Antibody variants against a Solobacterium GntR-family regulator

The target is a GntR-family transcriptional regulator from Solobacterium. Its site is mostly helical, bordered by strands and loops, and mixes polar and hydrophobic side chains.

Target sequence: MSWEFRSDQAIYPQLVSIIKRRIVTGVYPAGSKLPSVRELAEESGVNPNTMQRALTGLEQEGLVYTQRTAGRFVSEDKSMLDGIKNEEAKSLTEGYYAKLKKLGYSKAEMIDFINMQGEE

Starting antibody Fv: VH: QVQLVQSGAEVKKPGASVKVSCKAFGYNSIFYAIHWVRQAPGQGLEWVGWIQPGLGRTNYAQKFQGRVTMTRDTSISTAYMELSRLRSDDTAVYYCARLALAEMALDIWGQGTMVTVSS VL: DIQMTQSPSSVSASVGDRVTIACRASESIEDFLNWYQQRPGKAPQLLIYAASSLHSGVPSRFSGSGSGTDFTLTINSLQPEDFATYYCQQWGGEYETFGGGTKLEIK

This is the structural model for those sequences.
């Protein structure tokens, strides 16, 4: 599983973004046990303390929870996870629409661009 | 215009409870943690705790364990902090603040709610 | 829990001056440190996150540095709106803590 970090940005924001994406897309399934801090740090190449803080931030946002002696788990609240995923989809769609509207494209043309994507 | 708007000032007697509200505007509040921070007159900032979205799990500063309860009502985009068994040294301005996950920092603050505890 | 010590507790300076405010953690917190500005009668505002990253909209005259236990906030060429109280905050432990604050007053 690849971890790609930009060197011109802090690691922590990128790390939480990647893990959050994996959670809401089901790469880490709802209710499943996450790999340990050590395993995630080794896999990603980040400092274990940075990984620990990323998981702490994700817990504050309700994406993971801690069972004291058992480790960390992905939230079992599937409707919340779906809600987060849908909000991200809305944000991306608004950005797409706004940028192409500035270039002078109609909504119909934007839909045509989307239809062309699925042929590869 | 992302903002947090808090309930108005409260005057309470020792031993009473107070419940401060914090309503979110301009963003989808169901995806953000809310922190509570207080400031006694002439003093610095003191972290009280946070409440997460979703299941509403909380983490309270040790000093407030057993006296503070944080809740949220997602249908009206509002978080609450209730402090019981009030004492005069609980007199403070109480702030709510939104956690920005990418910064791990409190990027939006409410205007504050003055709670005065006097006999 | 992690204690945060700010120094000085207050400083007097003139518009145009360069000011440095220090924050020390009781144990290493790497770069998990934020700076806030609080103008009189107002709520705090985020200035710096991750020790050195400017929050959106913060003027470039503000800068943060440090890692581990010793951190500084520097304000180059003070402006009238910079006279406020500044707080550091760590988020590296189970509990969050703020420093005691540094009040920046006009000379």
């Amino acid at each position: 599983m690849s971890w790609e970090f930009r060197s011109d940005q802090a690691i922590y924001p990128q790390l939480v973004s990647i893990i959050k994406r994996r959670i809401v897309t089901g790469v880490y399934p709802a209710g499943s046990k996450l790999p340990s801090v050590r395993e995630l740090a080794e896999e990603s190449g980040v400092n274990p303390n940075t990984m620990q803080r990323a998981l702490t931030g994700l817990e504050q946002e309700g994406l993971v929870y801690t069972q004291r002696t058992a480790g960390r788990f992905v939230s079992e609240d599937k409707s919340m996870l779906d809600g987060i995923k849908n909000e991200e989809a809305k944000s991306l769609t608004e950005g797409y629409y706004a940028k192409l509207k500035k270039l002078g494209y109609s909504k119909a043309e934007m839909i045509d661009f989307i239809n062309m994507q699925g042929e590869e | 215009q992302v903002q947090l708007v808090q309930s108005g000032a409260e005057v309470k007697k020792p031993g009473a409870s107070v419940k401060v509200s914090c309503k979110a505007f301009g963003y989808n509040s169901i995806f953000y943690a809310i922190h509570w921070v207080r400031q006694a007159p002439g003093q610095g900032l003191e972290w009280v705790g946070w409440i997460q979205p979703g299941l509403g799990r909380t983490n309270y500063a040790q000093k407030f364990q057993g006296r503070v309860t944080m809740t949220r009502d997602t249908s009206i985009s509002t978080a609450y902090m209730e402090l019981s068994r009030l004492r005069s040294d609980d007199t403070a301005v109480y702030y709510c603040a939104r956690l920005a996950l990418a910064e791990m920092a409190l990027d939006i603050w409410g205007q504050g709610t003055m709670v005065t505890v006097s006999s | 829990d992690i204690q945060m010590t700010q120094s000085p507790s207050s400083v007097s300076a003139s518009v145009g001056d360069r000011v440095t405010i220090a924050c020390r953690a009781s144990e290493s917190i790497e770069d998990f440190l934020n700076w806030y500005q609080q103008r009189p009668g107002k709520a705090p505002q985020l200035l710096i996150y991750a020790a050195s990253s400017l929050h959106s909209g913060v003027p470039s005259r503000f800068s943060g540095s440090g890692s581990g236990t010793d951190f500084t906030l520097t304000i180059n060429s003070l402006q009238p709106e910079d006279f406020a109280t500044y707080y550091c905050q760590q988020w590296g432990g189970e509990y969050e803590t703020f420093g005691g604050g540094t009040k920046l007053e006009i000379k």

All structures here are computed models, and the binding outcomes are predictions drawn from them, not measurements. Numbering is sequential along each chain. Each variant is compared with the incumbent, the best design so far.

1. Q: Light-chain Phe32, in CDR-L1, rests against target Arg53. Is F32P predicted to improve, impair or maintain binding? A: It likely impairs it. The model cannot place this variant reliably. Proline removes the aromatic ring and constrains the backbone, and either could matter.

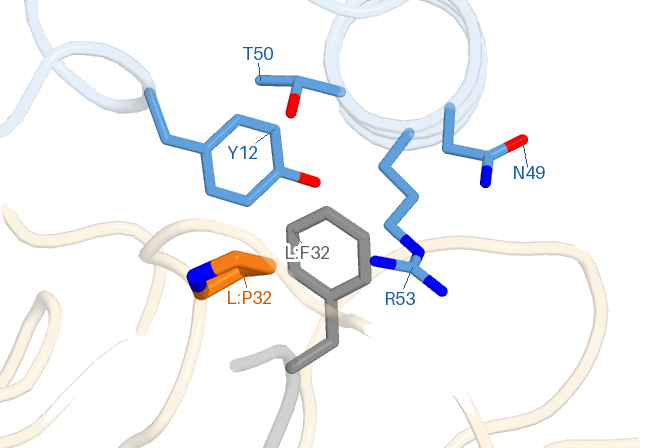
Light-chain F32P, with the old side chain gray, the new one orange, and target Tyr12, Asn49, Thr50 and Arg53 blue. In every panel, a dashed line is a polar contact in that particular model; the text goes by what most predictions agree on, which may be fewer bonds.

2. Q: Is light-chain F32V, replacing the same ring on target Arg53, a predicted help, a hindrance or neither? A: A hindrance. The docking is again uncertain. Valine lacks proline's backbone constraint, so the missing ring is the likelier common cause.

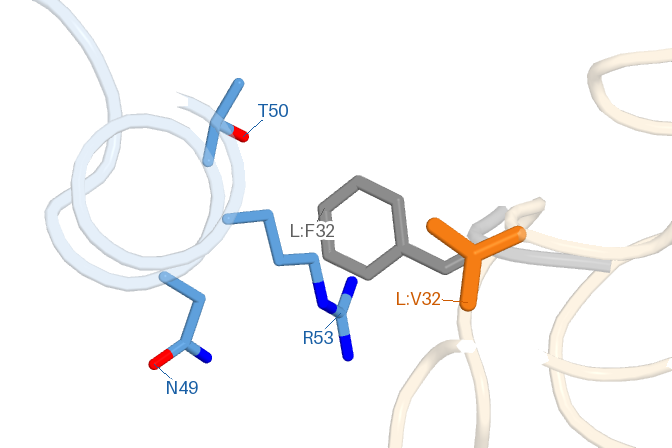
Light-chain F32V beside target Asn49, Thr50 and Arg53.

3. Q: Heavy-chain Gly54 grazes target Asp77 and Met80, and light-chain Glu30 hydrogen-bonds to target Asn49. Is heavy-chain G54R with light-chain E30K a predicted improvement or regression? A: A regression. No dependable complex emerges. Added bulk or the reversed charge could be responsible.

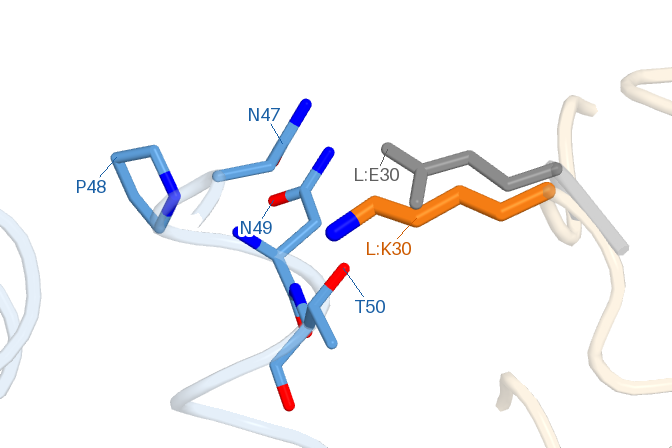
Light-chain E30K, laid onto the earlier design's pose, near target Asn47, Asn49 and Thr50.

4. Q: The backbone of light-chain Gly92, in CDR-L3, hydrogen-bonds to target Arg53. What is the likely effect of G92Q? A: No real change in predicted binding, so the starting design stays. Glutamine keeps that bond and adds one to target Asn49, which may only repay the cost of displacing water.

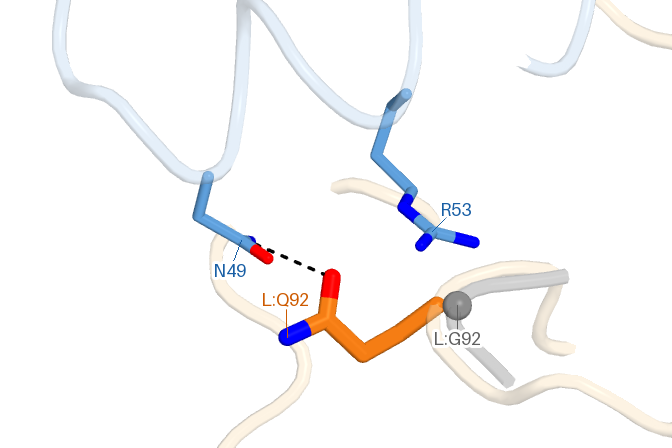
Light-chain G92Q with target Asn49 and Arg53.

5. Q: Heavy-chain Phe31 contacts target Gly83, Ile84 and Glu87. Heavy-chain Leu101 meets target Val16, Gly57 and Glu61, its backbone bonding to Tyr12, while light-chain Phe32 covers target Arg53. How is predicted binding affected by heavy-chain F31S and L101I with light-chain F32I? A: Negatively. The new contacts are uncertain. Losing the light-chain ring could suffice, judging by the single mutations there.

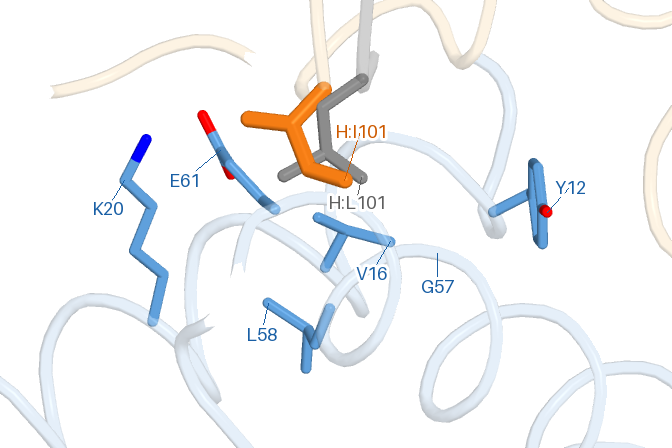
Heavy-chain L101I among target Tyr12, Val16, Gly57 and Glu61.

6. Q: Light-chain Ile29 and Gly93 both skim target Arg53. Do I29L and G93V strengthen or weaken the modelled complex? A: They strengthen it, and both are carried forward. Leu29 remains peripheral, while Val93 settles against target Gln52. That added packing is a plausible cause, though neither mutation is tested alone.

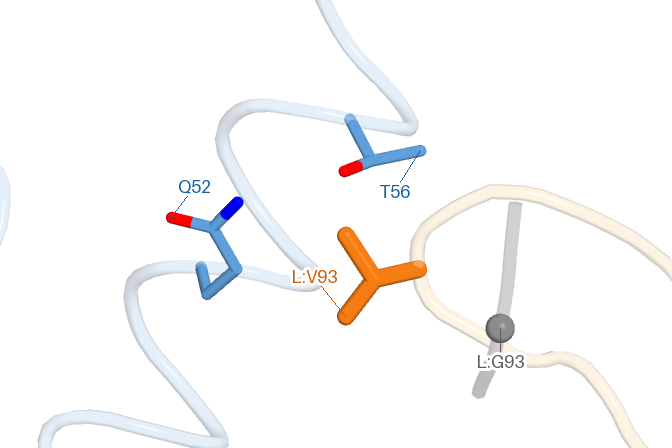
Light-chain G93V beside target Gln52 and Thr56.

7. Q: Heavy-chain Ala33 contacts target Gln60, heavy-chain Pro53 contacts target Glu61, and heavy-chain Ala102 brushes target Tyr12 and Pro13. Are A33Y, P53K and A102F expected to improve, impair or maintain binding? A: They likely impair it greatly. The model finds no trustworthy arrangement, perhaps because larger side chains crowd a close fit.

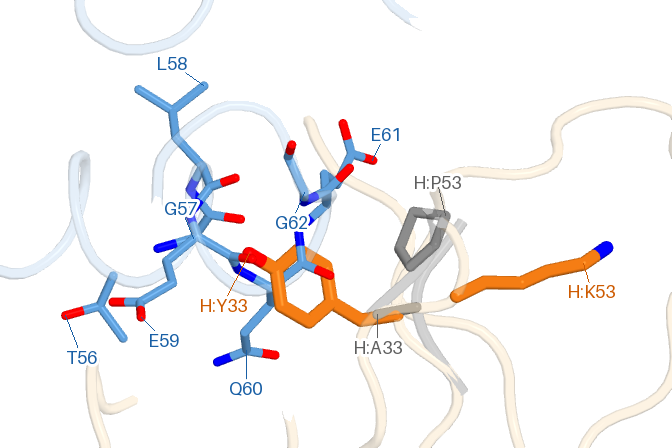
Heavy-chain A33Y and P53K, laid onto the earlier design's pose, near target Glu59, Gln60 and Glu61.

8. Q: In the incumbent, light-chain Trp91 bonds through its backbone to target Arg53. Is W91M a predicted help, a hindrance or neither? A: A help, and it is kept. Met91 retains the bond, and light-chain Glu30 gains packing against target Asn49. A slimmer, flexible side chain may let neighbouring loops settle.

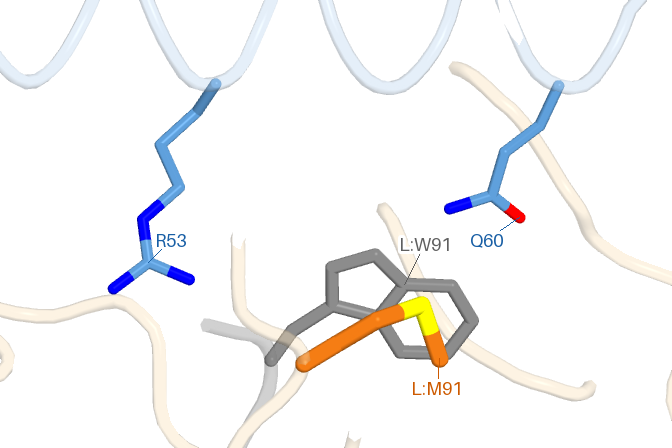
Light-chain W91M with target Arg53 and Gln60.

9. Q: Heavy-chain Phe31 lies against target Gly83, Ile84 and Glu87. In heavy-chain CDR-H3, Leu101 engages target Tyr12, Val16, Gly57 and Glu61, and its neighbour Met104 touches target Tyr12 and Gly57. Are F31Y, L101V and M104F together a predicted improvement or regression? A: An improvement, giving a new incumbent. Tyr31 and Val101 keep the old contacts, while Phe104 meets target Tyr12 and Arg53. Heavy-chain Ala33 gains a backbone-to-backbone bond with target Gln60 and heavy-chain Trp50 reaches target Glu59, though light-chain Glu30 loses its recent packing. A ring suits aromatic and cationic neighbours, but the credit cannot be divided.

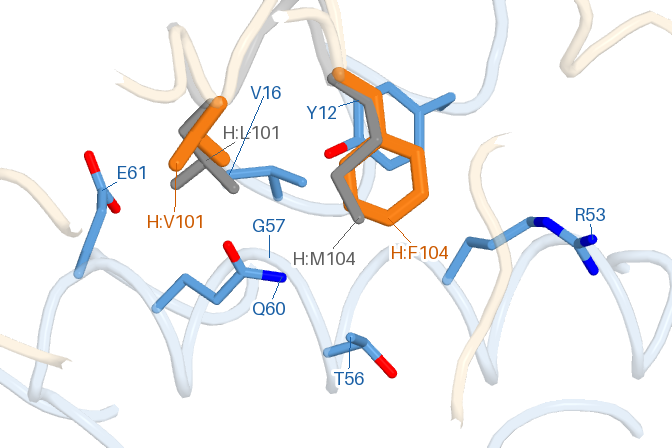
Heavy-chain L101V and M104F among target Tyr12, Val16, Arg53 and Gly57.

10. Q: Heavy-chain Tyr31 contacts target Gly83, Ile84 and Glu87. Light-chain Phe32 now contacts target Tyr12, Thr50 and Arg53, and light-chain Gly92 grazes target Arg53 and Thr56. What is the likely effect of heavy-chain Y31H with light-chain F32M and G92L? A: A large predicted loss. His31 hydrogen-bonds to Glu87 but leaves Gly83, Met32 leaves Thr50, and Leu92 stays marginal. Light-chain Met91 also loses its bond to Arg53. The new polar contact apparently cannot offset these losses.

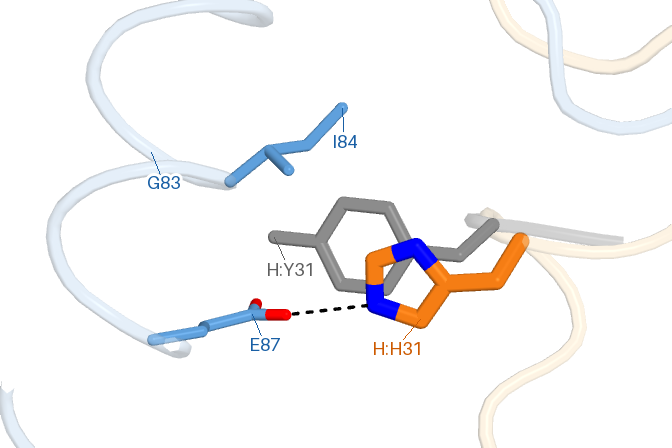
Heavy-chain Y31H beside target Gly83, Ile84 and Glu87.

11. Q: Heavy-chain Leu55 touches target Tyr65. Heavy-chain Phe104 and light-chain Phe32 share target Tyr12 and Arg53, with Phe32 also on target Thr50. How is predicted binding affected by heavy-chain L55I and F104L with light-chain F32R? A: Very negatively. Ile55 shifts to target Gly62 and Met80, and Leu104 keeps its partners. Arg32 leaves Thr50 and puts a positive charge beside Arg53, which loses its bond to light-chain Met91. Repulsion probably contributes.

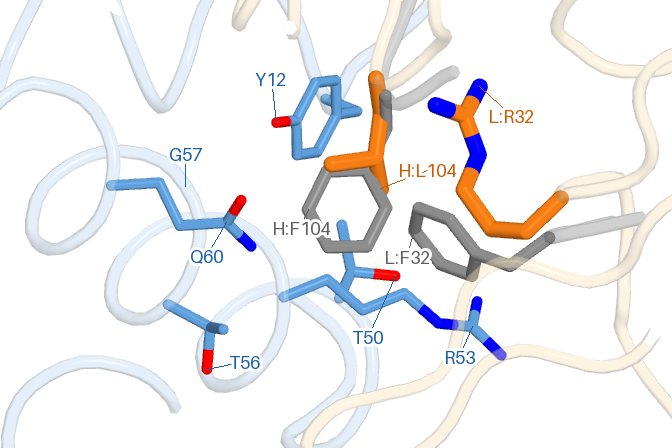
Heavy-chain F104L and light-chain F32R around target Tyr12, Thr50 and Arg53.

12. Q: Heavy-chain Tyr31 covers target Gly83, Ile84 and Glu87, and light-chain Val93 meets target Gln52. Do Y31L and V93G strengthen or weaken the modelled complex? A: They weaken it sharply. The Gly83 and Gln52 contacts disappear, although light-chain Gly92 regains its backbone bond to target Arg53. Lost packing at either position could explain this.

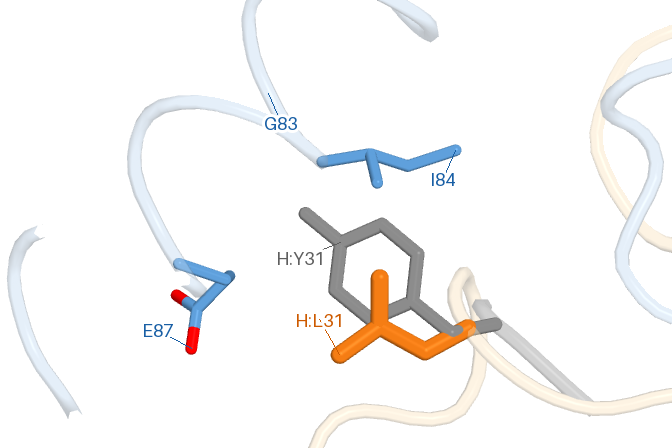
Heavy-chain Y31L beside target Gly83, Ile84 and Glu87.

13. Q: Heavy-chain Tyr32 skims target Gln60, heavy-chain Leu99 presses against it, and heavy-chain Phe104 contacts target Tyr12 and Arg53. Are Y32H, L99Y and F104I predicted to improve, impair or maintain binding? A: They likely maintain it, and the incumbent stays. His32 remains peripheral, Tyr99 adds target Gly57, and Ile104 loses Arg53. Heavy-chain Tyr31 leaves target Glu87, and light-chain Phe32 leaves target Thr50. Gains and losses may cancel.

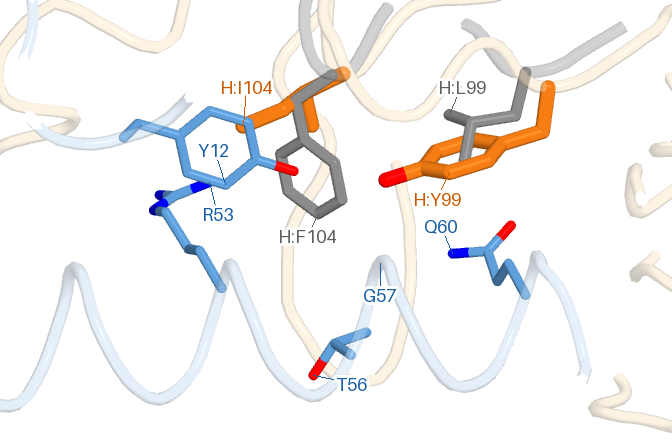
Heavy-chain F104I and L99Y with target Tyr12, Arg53, Gly57 and Gln60.

14. Q: Heavy-chain Tyr32, in CDR-H1, makes only glancing contact with target Gln60. Is Y32H alone a predicted help, a hindrance or neither? A: A help, and it is carried forward. His32 still hardly reaches Gln60, and heavy-chain Tyr31 loses target Glu87, so these contacts do not explain the gain. The result suggests that L99Y and F104I together offset it in the previous variant.

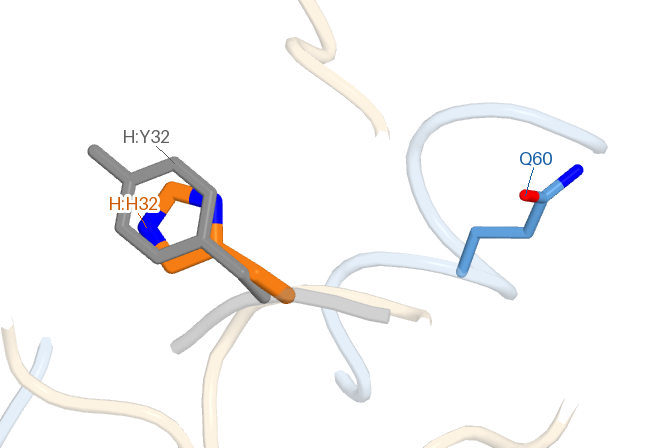
Heavy-chain Y32H near target Gln60.

15. Q: Heavy-chain Leu55 now rests on target Gly62 and Met80, and light-chain Glu30 hydrogen-bonds to target Asn47, Asn49 and Thr50. Is L55N with E30S a predicted improvement or regression? A: Neither; it performs on par and is not kept. Asn55 only brushes Gly62, and Ser30 only Asn49. Heavy-chain Gln52 gains a bond to the backbone of target Gln60, which may compensate.

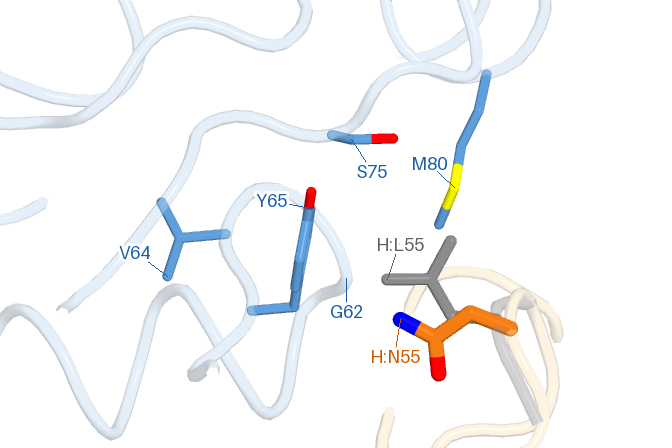
Heavy-chain L55N among target Gly62, Tyr65 and Met80.

16. Q: Heavy-chain Gln52 lies along target Gln60 to Gly62, bonding to the Glu61 backbone. Heavy-chain Val101 engages target Tyr12, Val16, Gly57 and Glu61, and light-chain Glu30 bonds to target Asn47, Asn49 and Thr50. Do Q52N, V101L and E30I strengthen or weaken the modelled complex? A: They weaken it greatly. Asn52 bonds to the target Glu59 backbone and packs only against Gln60, Leu101 keeps valine's contacts, and Ile30 merely leans on Asn49. Heavy-chain Tyr31 and Ala33 lose bonds to the target backbone, and nearby packing shifts. The combined loss of hydrogen bonds is a plausible cause.

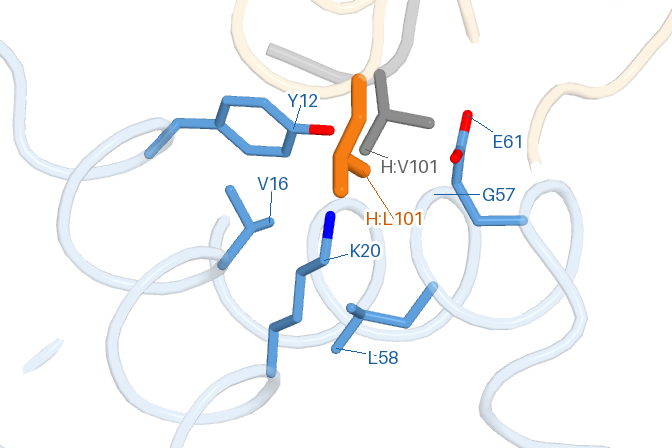
Heavy-chain V101L among target Tyr12, Val16, Gly57 and Glu61.

The best design is variant 14, predicted to bind far better than the start. It carries heavy-chain F31Y, Y32H, L101V and M104F, and light-chain I29L, W91M and G93V.

Final sequence: VH: QVQLVQSGAEVKKPGASVKVSCKAFGYNSIYHAIHWVRQAPGQGLEWVGWIQPGLGRTNYAQKFQGRVTMTRDTSISTAYMELSRLRSDDTAVYYCARLAVAEFALDIWGQGTMVTVSS VL: DIQMTQSPSSVSASVGDRVTIACRASESLEDFLNWYQQRPGKAPQLLIYAASSLHSGVPSRFSGSGSGTDFTLTINSLQPEDFATYYCQQMGVEYETFGGGTKLEIK

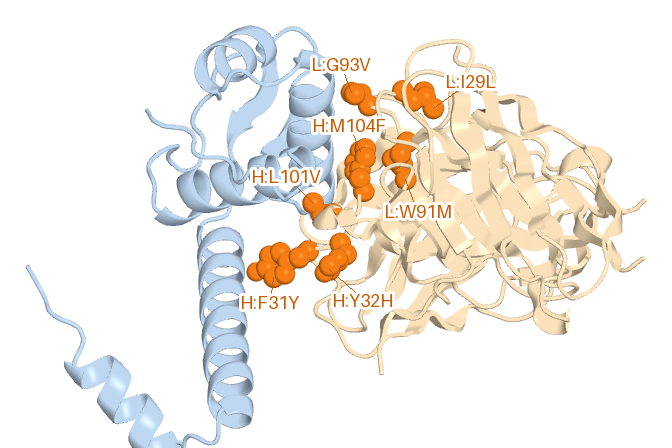
The final complex, with the target pale blue, the binder pale orange, and side chains that differ from the start as orange spheres.

The predictions favor aromatic rings at light-chain 32 and heavy-chain 104 around target Tyr12 and Arg53, with the firmest evidence for light-chain Phe32. They favor heavy-chain Tyr31 against target Met80, Gly83 and Ile84, and compact hydrophobic residues at heavy-chain 101 and light-chain 93, although these are tested only in combinations. Light-chain Met91 and heavy-chain His32 each help as single mutations.

Heavy-chain Ala33, His35, Trp50, Gln52 and Leu99 surround target Gln60 with close packing and hydrogen bonds. Light-chain Glu30 serves the polar patch at target Asn49, where serine is tolerated in one combination. The predictions disfavor losing the light-chain Phe32 ring and, less certainly, placing positive charge beside target Arg53, enlarging heavy-chain 33, 53 and 102 together, or putting lysine or isoleucine at light-chain 30.